User: The target is a transposase IS116/IS110/IS902 C-terminal domain-containing protein from Pseudomonadota.

Target sequence: MRFESAEKSPLLLALCCTLRSLAKRWQALAEELTQLDELLDNLTQEYAGSLRRQFGVDPQTAAILLAVAGDNPERLKNEAAHASLCGVNPLPVSSGKTIRYRLNRGGSREANNALWTIVLVRMRSDPRTKVYVQRRTGEGLSTKEILRCLERYIVRELYPLILTDLGRAQLRPLK

Starting minibinder: DRDAQRVALARALLVIILVRAVVRLELADASPGDDGGRRRRRRVFRDSRRRIAFARRMLRRLRRRLAQ

Computed backbone of the complex, before any changes:
């Protein structure tokens, strides 16, 4: 079938117009997503600067961590409470299933997912983290055990930074 | 006062996260010819729906606190 005959068929013309309209909508959505990413980047640089300077923390991750922490001020009273909010708990080691069920202890799934994203980026791209993984592997730890250790170290590292960024959050005074 | 500022910042971030997740969902849905990314598109759909639900829950909680 030849598409150069489309103008003689009302059905084919309608199909072409519809597909062109969908393509335009796709382009508009892509532009909007870019603008939203820039907005998050700017806001997290301004209000989550301490978090954003950490390796593996991007605008999405910083925004989620800051929003979850800000909505749960009672869980920021100490490092352990914040770790629990992020779904990172010291649990008896028996199997890998303990890690999967920490979310059922009142932790935020989205905060945990954000933290996990940072772990993965650091394992892939951070030389310091690669050296750490290499060392712990030589000590006999499994990959799952090492990932759990990384998650705990990172959440402890982020806790004071989250307090700093939340403490410096200065929006216009409410009237 | 400090708590009010923290809530306002959290609310702004959550609204942006919500709108971004909606746009990502619509973009994935509006991509008619991408057969090579079916697994990736399904993951984007799932992740976006989860993030929308999260942001809506958090915004409802923040609205109740501000109404106090």
């Amino acid at each position: 079938m030849r598409f150069e005959s489309a103008e003689k068929s009302p059905l084919l013309l309608a199909l072409c117009c519809t597909l062109r309209s969908l393509a335009k909508r796709w382009q508009a959505l892509a532009e909007e997503l870019t603008q939203l990413d820039e907005l998050l980047d700017n806001l997290t640089q301004e209000y989550a600067g301490s978090l954003r300077r950490q390796f593996g923390v991007d605008p999405q991750t910083a925004a989620i961590l800051l929003a979850v922490a800000g909505d749960n001020p009672e869980r920021l009273k100490n490092e352990a409470a914040h770790a629990s909010l992020c779904g990172v708990n010291p649990l008896p080691v028996s199997s890998g299933k303990t890690i999967r069920y920490r979310l059922n202890r009142g932790g935020s799934r989205e905060a945990n997912n954000a933290l996990w994203t940072i772990v993965l980026v650091r394992m892939r791209s951070d030389p310091r983290t690669k050296v750490y993984v290499q060392r712990r592997t030589g000590e006999g730890l499994s990959t799952k055990e090492i990932l759990r250790c990384l998650e705990r170290y990172i959440v402890r590292e982020l806790y004071p930074l989250i307090l700093t960024d939340l403490g410096r959050a200065q929006l216009r005074p409410l009237k | 006062d400090r708590d009010a500022q923290r809530v306002a910042l959290a609310r702004a971030l959550l609204v942006i996260i919500l709108v971004r997740a909606v746009v990502r969902l619509e973009l994935a849905d509006a991509s008619p010819g991408d057969d090579g990314g079916r697994r990736r598109r399904r993951r984007v759909f799932r992740d976006s729906r989860r993030r929308i639900a999260f942001a809506r829950r958090m915004l409802r909680r923040l609205r109740r606190r501000l109404a106090q």

Model: All structures and effects of sequence changes described here are computed, not measured.

User: Does predicted affinity improve with lysine in place of the binder's Leu27, isoleucine in place of Ala30, serine in place of Arg61 and leucine in place of Arg65?

Model: No, predicted affinity drops. On the binder's first helix, Lys27 keeps the leucine's contacts and adds target Leu33, while Ile30 packs against target Leu22, Arg25, Trp26 and Leu29. On the second helix, however, Ser61 and Leu65 give up the arginines' salt bridges to target Asp71. That loss may outweigh the added packing, though no substitution is tested alone. The starting design remains the current lead.

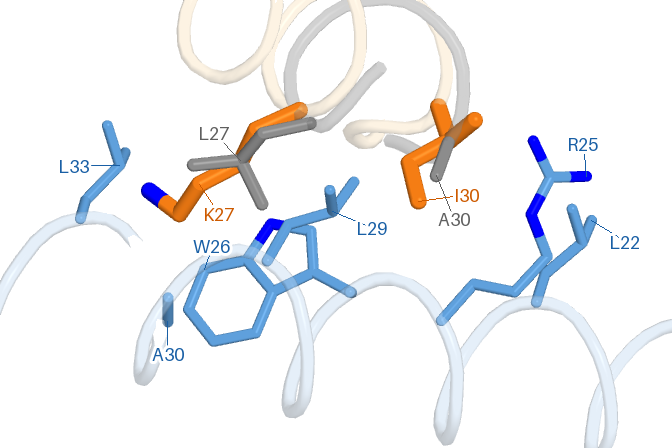
Lysine in place of Leu27 and isoleucine in place of Ala30 near target Trp26 and Leu29, with old side chains gray, new ones orange and target residues blue. These views use one predicted model apiece and draw its polar contacts as dashes; the description keeps to bonds found in a majority of the models.

User: With glutamine in place of Arg6, is the binder expected to hold on as well as before?

Model: Yes, and even better. Early in the first helix, the arginine rests against target Leu166, whereas glutamine hydrogen-bonds to that residue's backbone. A shorter, neutral amide seems to suit this spot. This design becomes the current lead.

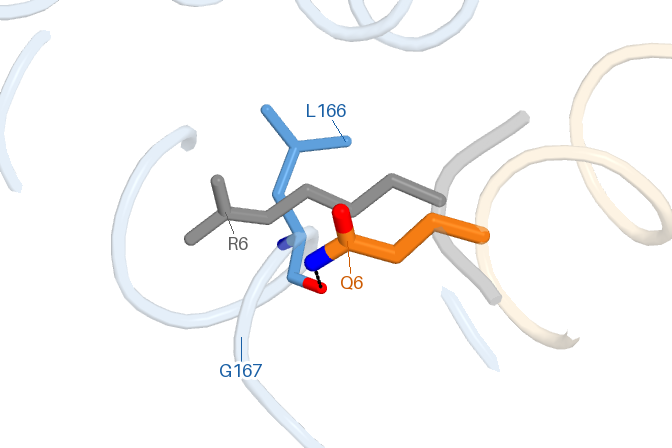
Glutamine in place of Arg6, beside target Leu166 and Gly167.

User: How does methionine in place of Leu13 look for binding?

Model: Promising: predicted binding improves. This first-helix position keeps its packing on target Ala63 and Leu66 and trades Leu43 for Leu40. Unbranched, flexible methionine may fit this hydrophobic patch more comfortably. Elsewhere, binder Gln6 gains a hydrogen bond to target Gln170 and binder Met58 reaches target Ala67, while binder Ile17 eases away from Ala63. Met13 joins Gln6 in the current lead.

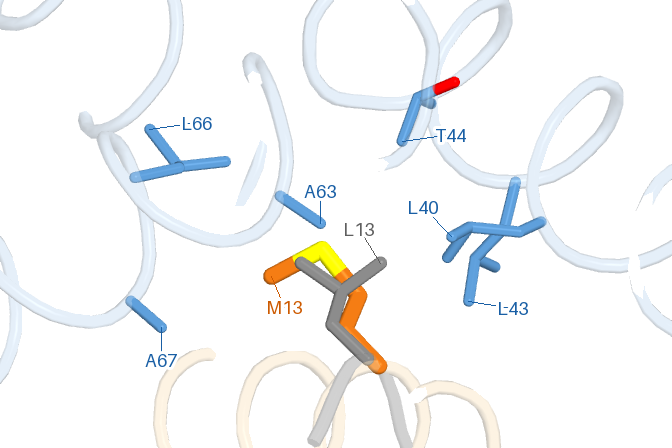
Methionine in place of Leu13, among target Leu40, Leu43, Ala63 and Leu66.

User: Does affinity improve with serine in place of Ile17, leucine in place of Glu26, proline in place of Arg50 and lysine in place of Arg51?

Model: No, predicted affinity falls sharply, and the binder has no reliable placement. In the current lead, Glu26 packs on target Leu29 and Arg51 hydrogen-bonds to target Gln60, while Ile17 and Arg50 only graze the target. Proline could disrupt the second helix, and serine removes hydrophobic bulk from the first, but the blame cannot be assigned. None is kept.

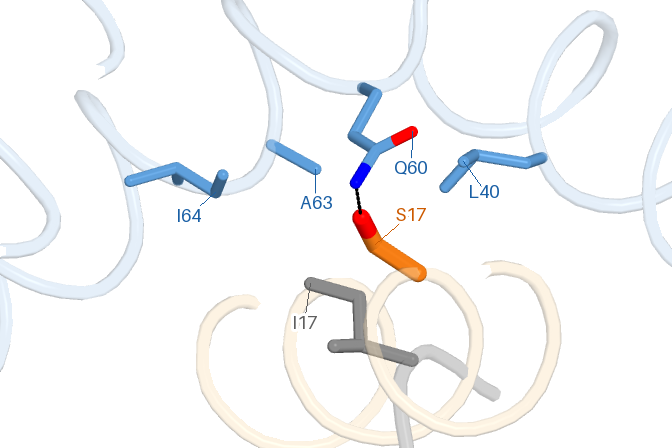
Serine in place of Ile17, near target Leu40, Gln60, Ala63 and Ile64.

User: Does the design with arginine in place of Ala12 still hold onto the target as well?

Model: No, it is predicted to hold on far less well. The first-helix alanine just brushes target Leu43. Arginine reaches the target's terminal Lys175, packing against it and hydrogen-bonding to its backbone, while binder Gln6 loses its bond to target Gln170. These contacts do not readily explain so large a drop, though a bulky, positive side chain may sit badly near a leucine and a lysine. Ala12 stays.

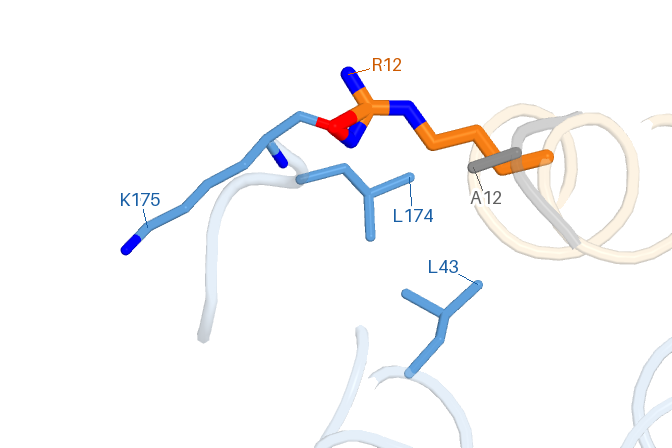
Arginine in place of Ala12, with target Leu43, Leu174 and Lys175.

User: How do tryptophan in place of Ala12, methionine in place of Arg51, lysine in place of Phe54 and asparagine in place of Met58 look?

Model: Poor; predicted binding deteriorates badly, leaving no dependable bound structure. In the current lead's second helix, Arg51 bonds to target Gln60, Phe54 packs on target Ile64, Val68 and Glu110, and Met58 lies against target Ala67 and Asp71. The design changes the chemistry of that whole face and adds bulk at position 12, so several causes are plausible. It is set aside.

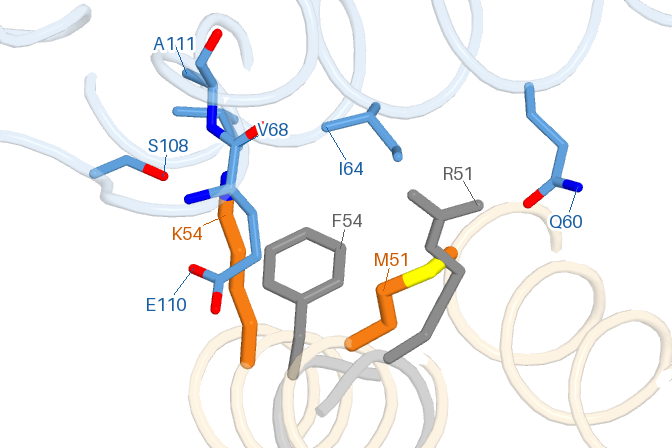
Methionine in place of Arg51 and lysine in place of Phe54, laid onto the earlier design's pose near target Gln60, Ile64, Val68 and Glu110.

User: Is affinity higher with arginine in place of Gln5, histidine in place of Gln6, and isoleucine in place of both Arg61 and Leu62?

Model: No, computed affinity is far lower, and the binder's position becomes uncertain. In the current lead, Gln5 skims the target's tail and Leu62 has no lasting target contact, but Gln6 hydrogen-bonds to target Gln170 and Arg61 pairs with target Asp71. Isoleucine cannot make that salt bridge, which may be part of the cause. The current lead stands.

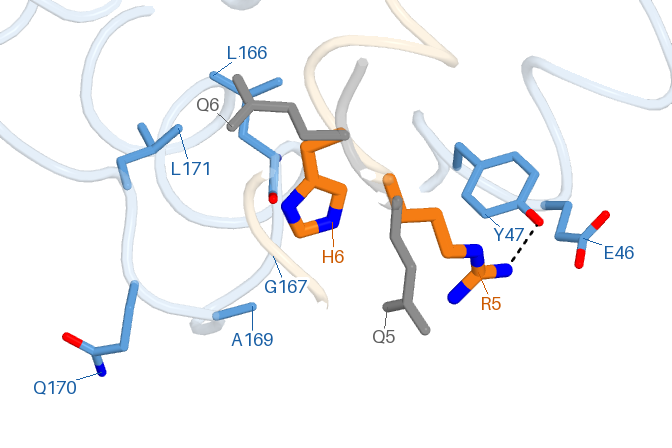
Histidine in place of Gln6 and arginine in place of Gln5, near target Tyr47, Leu166 and Gln170.

User: With threonine in place of Ser31, does the binder hold on as well?

Model: Yes, about as well in the prediction. In the loop between the binder's helices, serine scarcely reaches target Trp26, while threonine hydrogen-bonds to it. Binder Gln6 meanwhile loses its bond to target Gln170. A new bond at the edge of the interface seems to bring no net gain, and Ser31 stays.

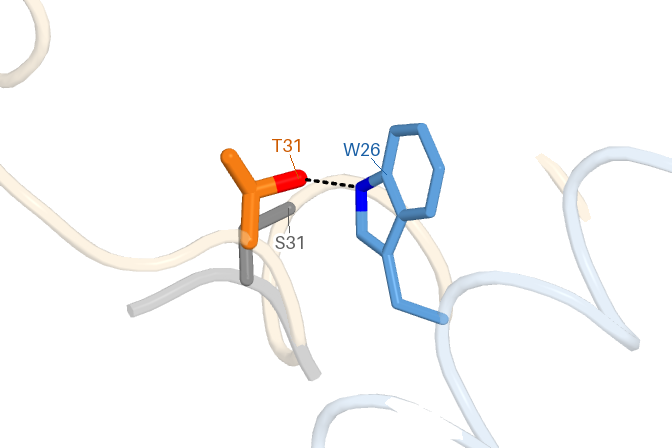
Threonine in place of Ser31, beside target Trp26.

User: How does tyrosine in place of Phe54 look?

Model: Very poor; predicted binding deteriorates steeply, with no trustworthy docking. The phenylalanine sits against target Ile64, Val68 and Glu110, and tyrosine adds only a hydroxyl. This suggests a snug site with either no room or no good partner for that polar group. Phe54 is retained.

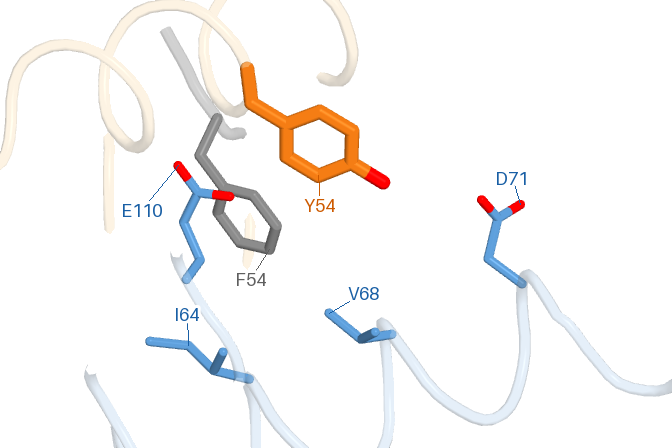
Tyrosine in place of Phe54, laid onto the earlier design's pose near target Ile64, Val68, Asp71 and Glu110.

User: Does affinity rise with phenylalanine in place of Leu9, leucine in place of Ile16, valine in place of Ile17 and glutamine in place of Arg20?

Model: No, predicted affinity plunges, and no convincing complex emerges. All lie on the first helix. In the current lead, Leu9 packs on target Tyr47, Ala169 and Leu174, Ile16 on target Leu36, Leu39 and Leu40, and Arg20 forms a salt bridge with target Asp37. Reshaping the hydrophobic face, removing that charge, or both could be responsible. Nothing carries forward.

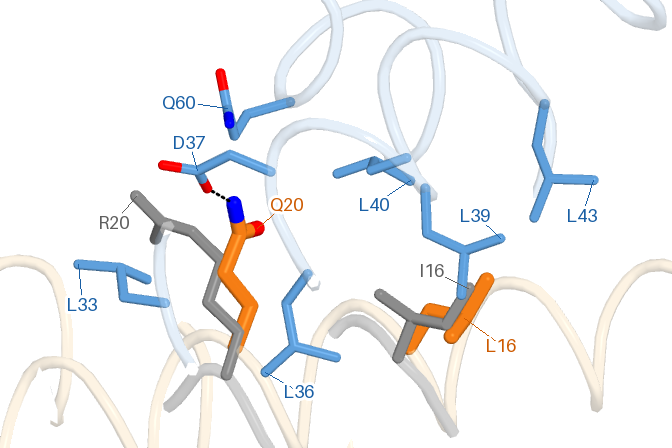
Glutamine in place of Arg20 and leucine in place of Ile16, near target Leu36, Asp37, Leu39 and Leu40.

User: Does the design with lysine in place of Arg20 hold on as well as the current lead?

Model: Yes, just about as well, by prediction. Lysine keeps the salt bridge to target Asp37 and the packing on Leu36, drops Leu33, and hydrogen-bonds to target Gln60. Binder Arg51 loses its own bond to Gln60, and binder Gln6 its bond to target Gln170. Either long, positive side chain appears to serve here. With no clear gain, Arg20 stays.

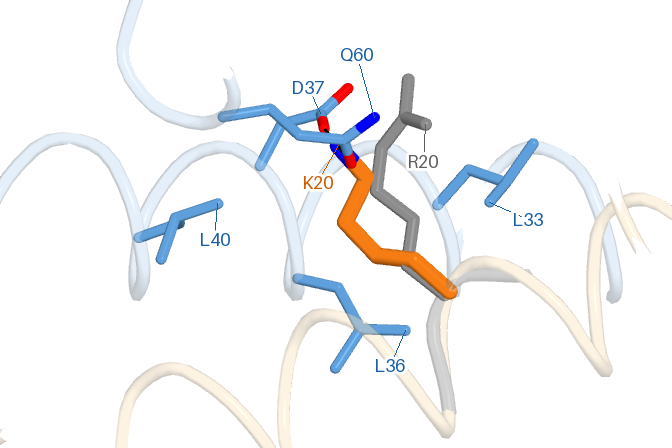
Lysine in place of Arg20, with target Leu33, Leu36, Asp37 and Gln60.

User: How does glutamate in place of Arg20 look?

Model: Poor; modelled binding deteriorates severely, and the binder cannot be placed with confidence. Glutamate would put a negative charge beside target Asp37, turning attraction into repulsion. Since lysine is tolerated, positive charge is probably what this position needs. The current lead is unchanged.

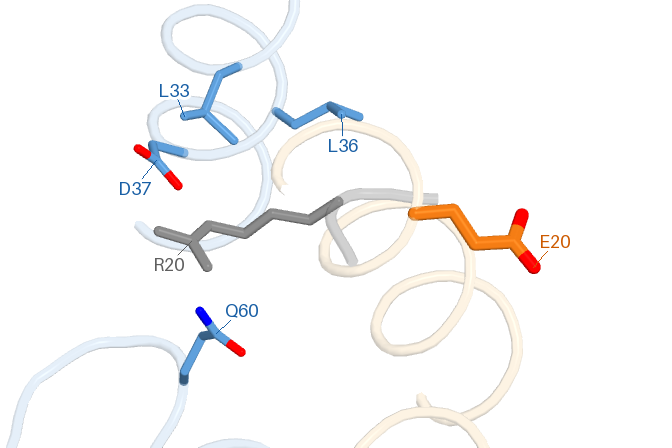
Glutamate in place of Arg20, laid onto the earlier design's pose near target Asp37 and Gln60.

User: Does lysine in place of Phe54, on its own, improve affinity?

Model: No, predicted affinity drops steeply, again without a reliable complex. Lysine might in principle pair with target Glu110, but it gives up the ring that covers target Ile64 and Val68. Taken with tyrosine, this points to a need for a nonpolar side chain of the right shape. It could also account by itself for the earlier combined design containing Lys54. Phe54 stays.

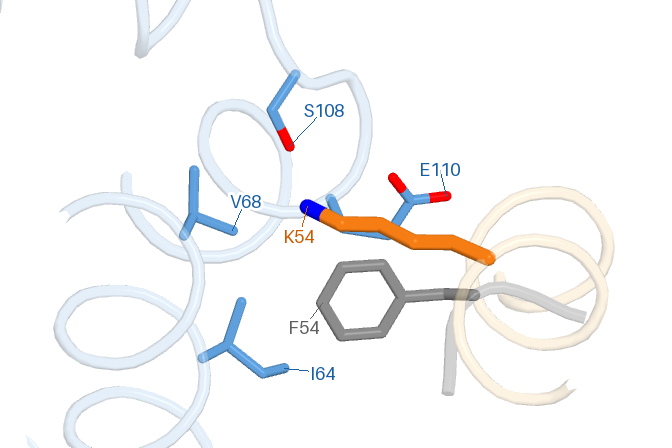
Lysine in place of Phe54, laid onto the earlier design's pose near target Ile64, Val68 and Glu110.

User: With proline in place of Arg2, asparagine in place of Gln5, and methionine in place of both Ala10 and Leu27, does the binder hold on as well?

Model: Yes, and it is predicted to hold on better. Along the first helix, Pro2 packs on target Gln170 as the arginine does. Asn5 turns a glancing contact into a hydrogen bond to Gln170's backbone and packing on target Arg172 and Pro173. Met10 reaches target Ala67, Gly70 and Asp71, where alanine has no steady contact, and Met27 adds target Ala30 to Trp26 and Leu29. Binder Gln6 shifts its hydrogen bond back to target Leu166's backbone. The broader coverage probably helps, though no single substitution can take the credit. All enter the current lead.

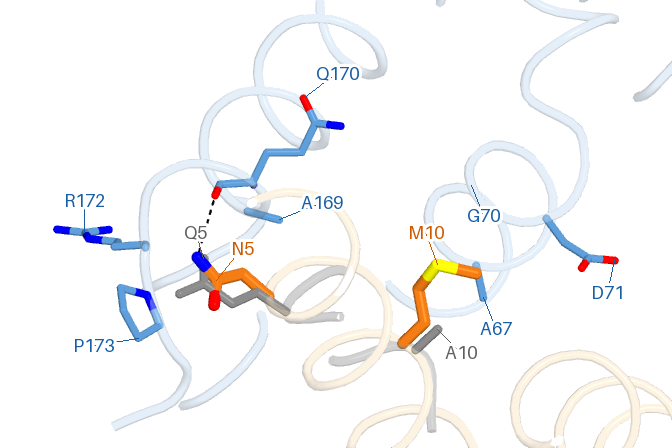
Asparagine in place of Gln5 and methionine in place of Ala10, with target Ala67, Gly70, Asp71, Gln170, Arg172 and Pro173.

User: How does threonine in place of Val15 look?

Model: Unremarkable, with predicted binding essentially unchanged. Neither side chain at this first-helix position stays in contact with the target, which probably explains the tolerance. Binder Arg51 loses its packing on target Ile64 at no evident cost. Val15 is kept.

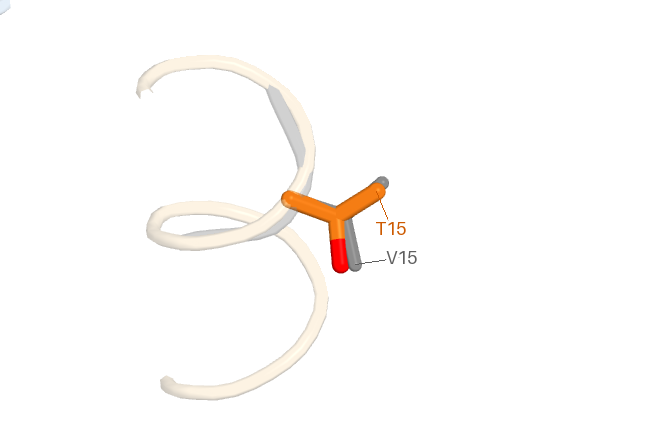
Threonine in place of Val15, with no target residue close enough to draw.

User: Which design is best overall?

Model: The one carrying Pro2, Asn5, Gln6, Met10, Met13 and Met27. It is predicted to bind far better than the starting design, with a confidently modelled interface.

Final sequence: DPDANQVALMRAMLVIILVRAVVRLEMADASPGDDGGRRRRRRVFRDSRRRIAFARRMLRRLRRRLAQ

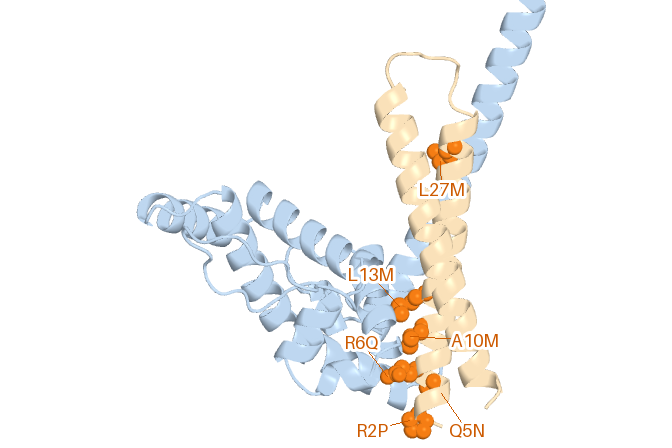
The whole final complex, with the target pale blue, the binder pale orange and side chains that differ from the start as orange spheres.

User: What does this target want from a binder?

Model: The predictions favor a hydrophobic stripe along the binder's first helix, made of Leu9, Met10, Met13, Leu14, Ile16, Val19, Val23 and Met27. It covers the target's leucine-rich surface from Trp26 to Tyr47 and the patch from Ala63 to Gly70, with methionine preferred to leucine at binder position 13. Near the target's tail, they favor neutral amides that bond to its backbone, namely binder Gln6 and, on less direct evidence, Asn5.

They also favor arginine or lysine at binder position 20, facing target Asp37, and phenylalanine at binder position 54, against target Ile64 and Val68. Binder Arg51 and Arg61, which meet target Gln60 and Asp71, look worth keeping, though they are only changed in combinations. Threonine is tolerated at binder positions 15 and 31 without benefit. The substitutions to avoid, by these predictions, are glutamate at 20, tyrosine or lysine at 54, and arginine at 12.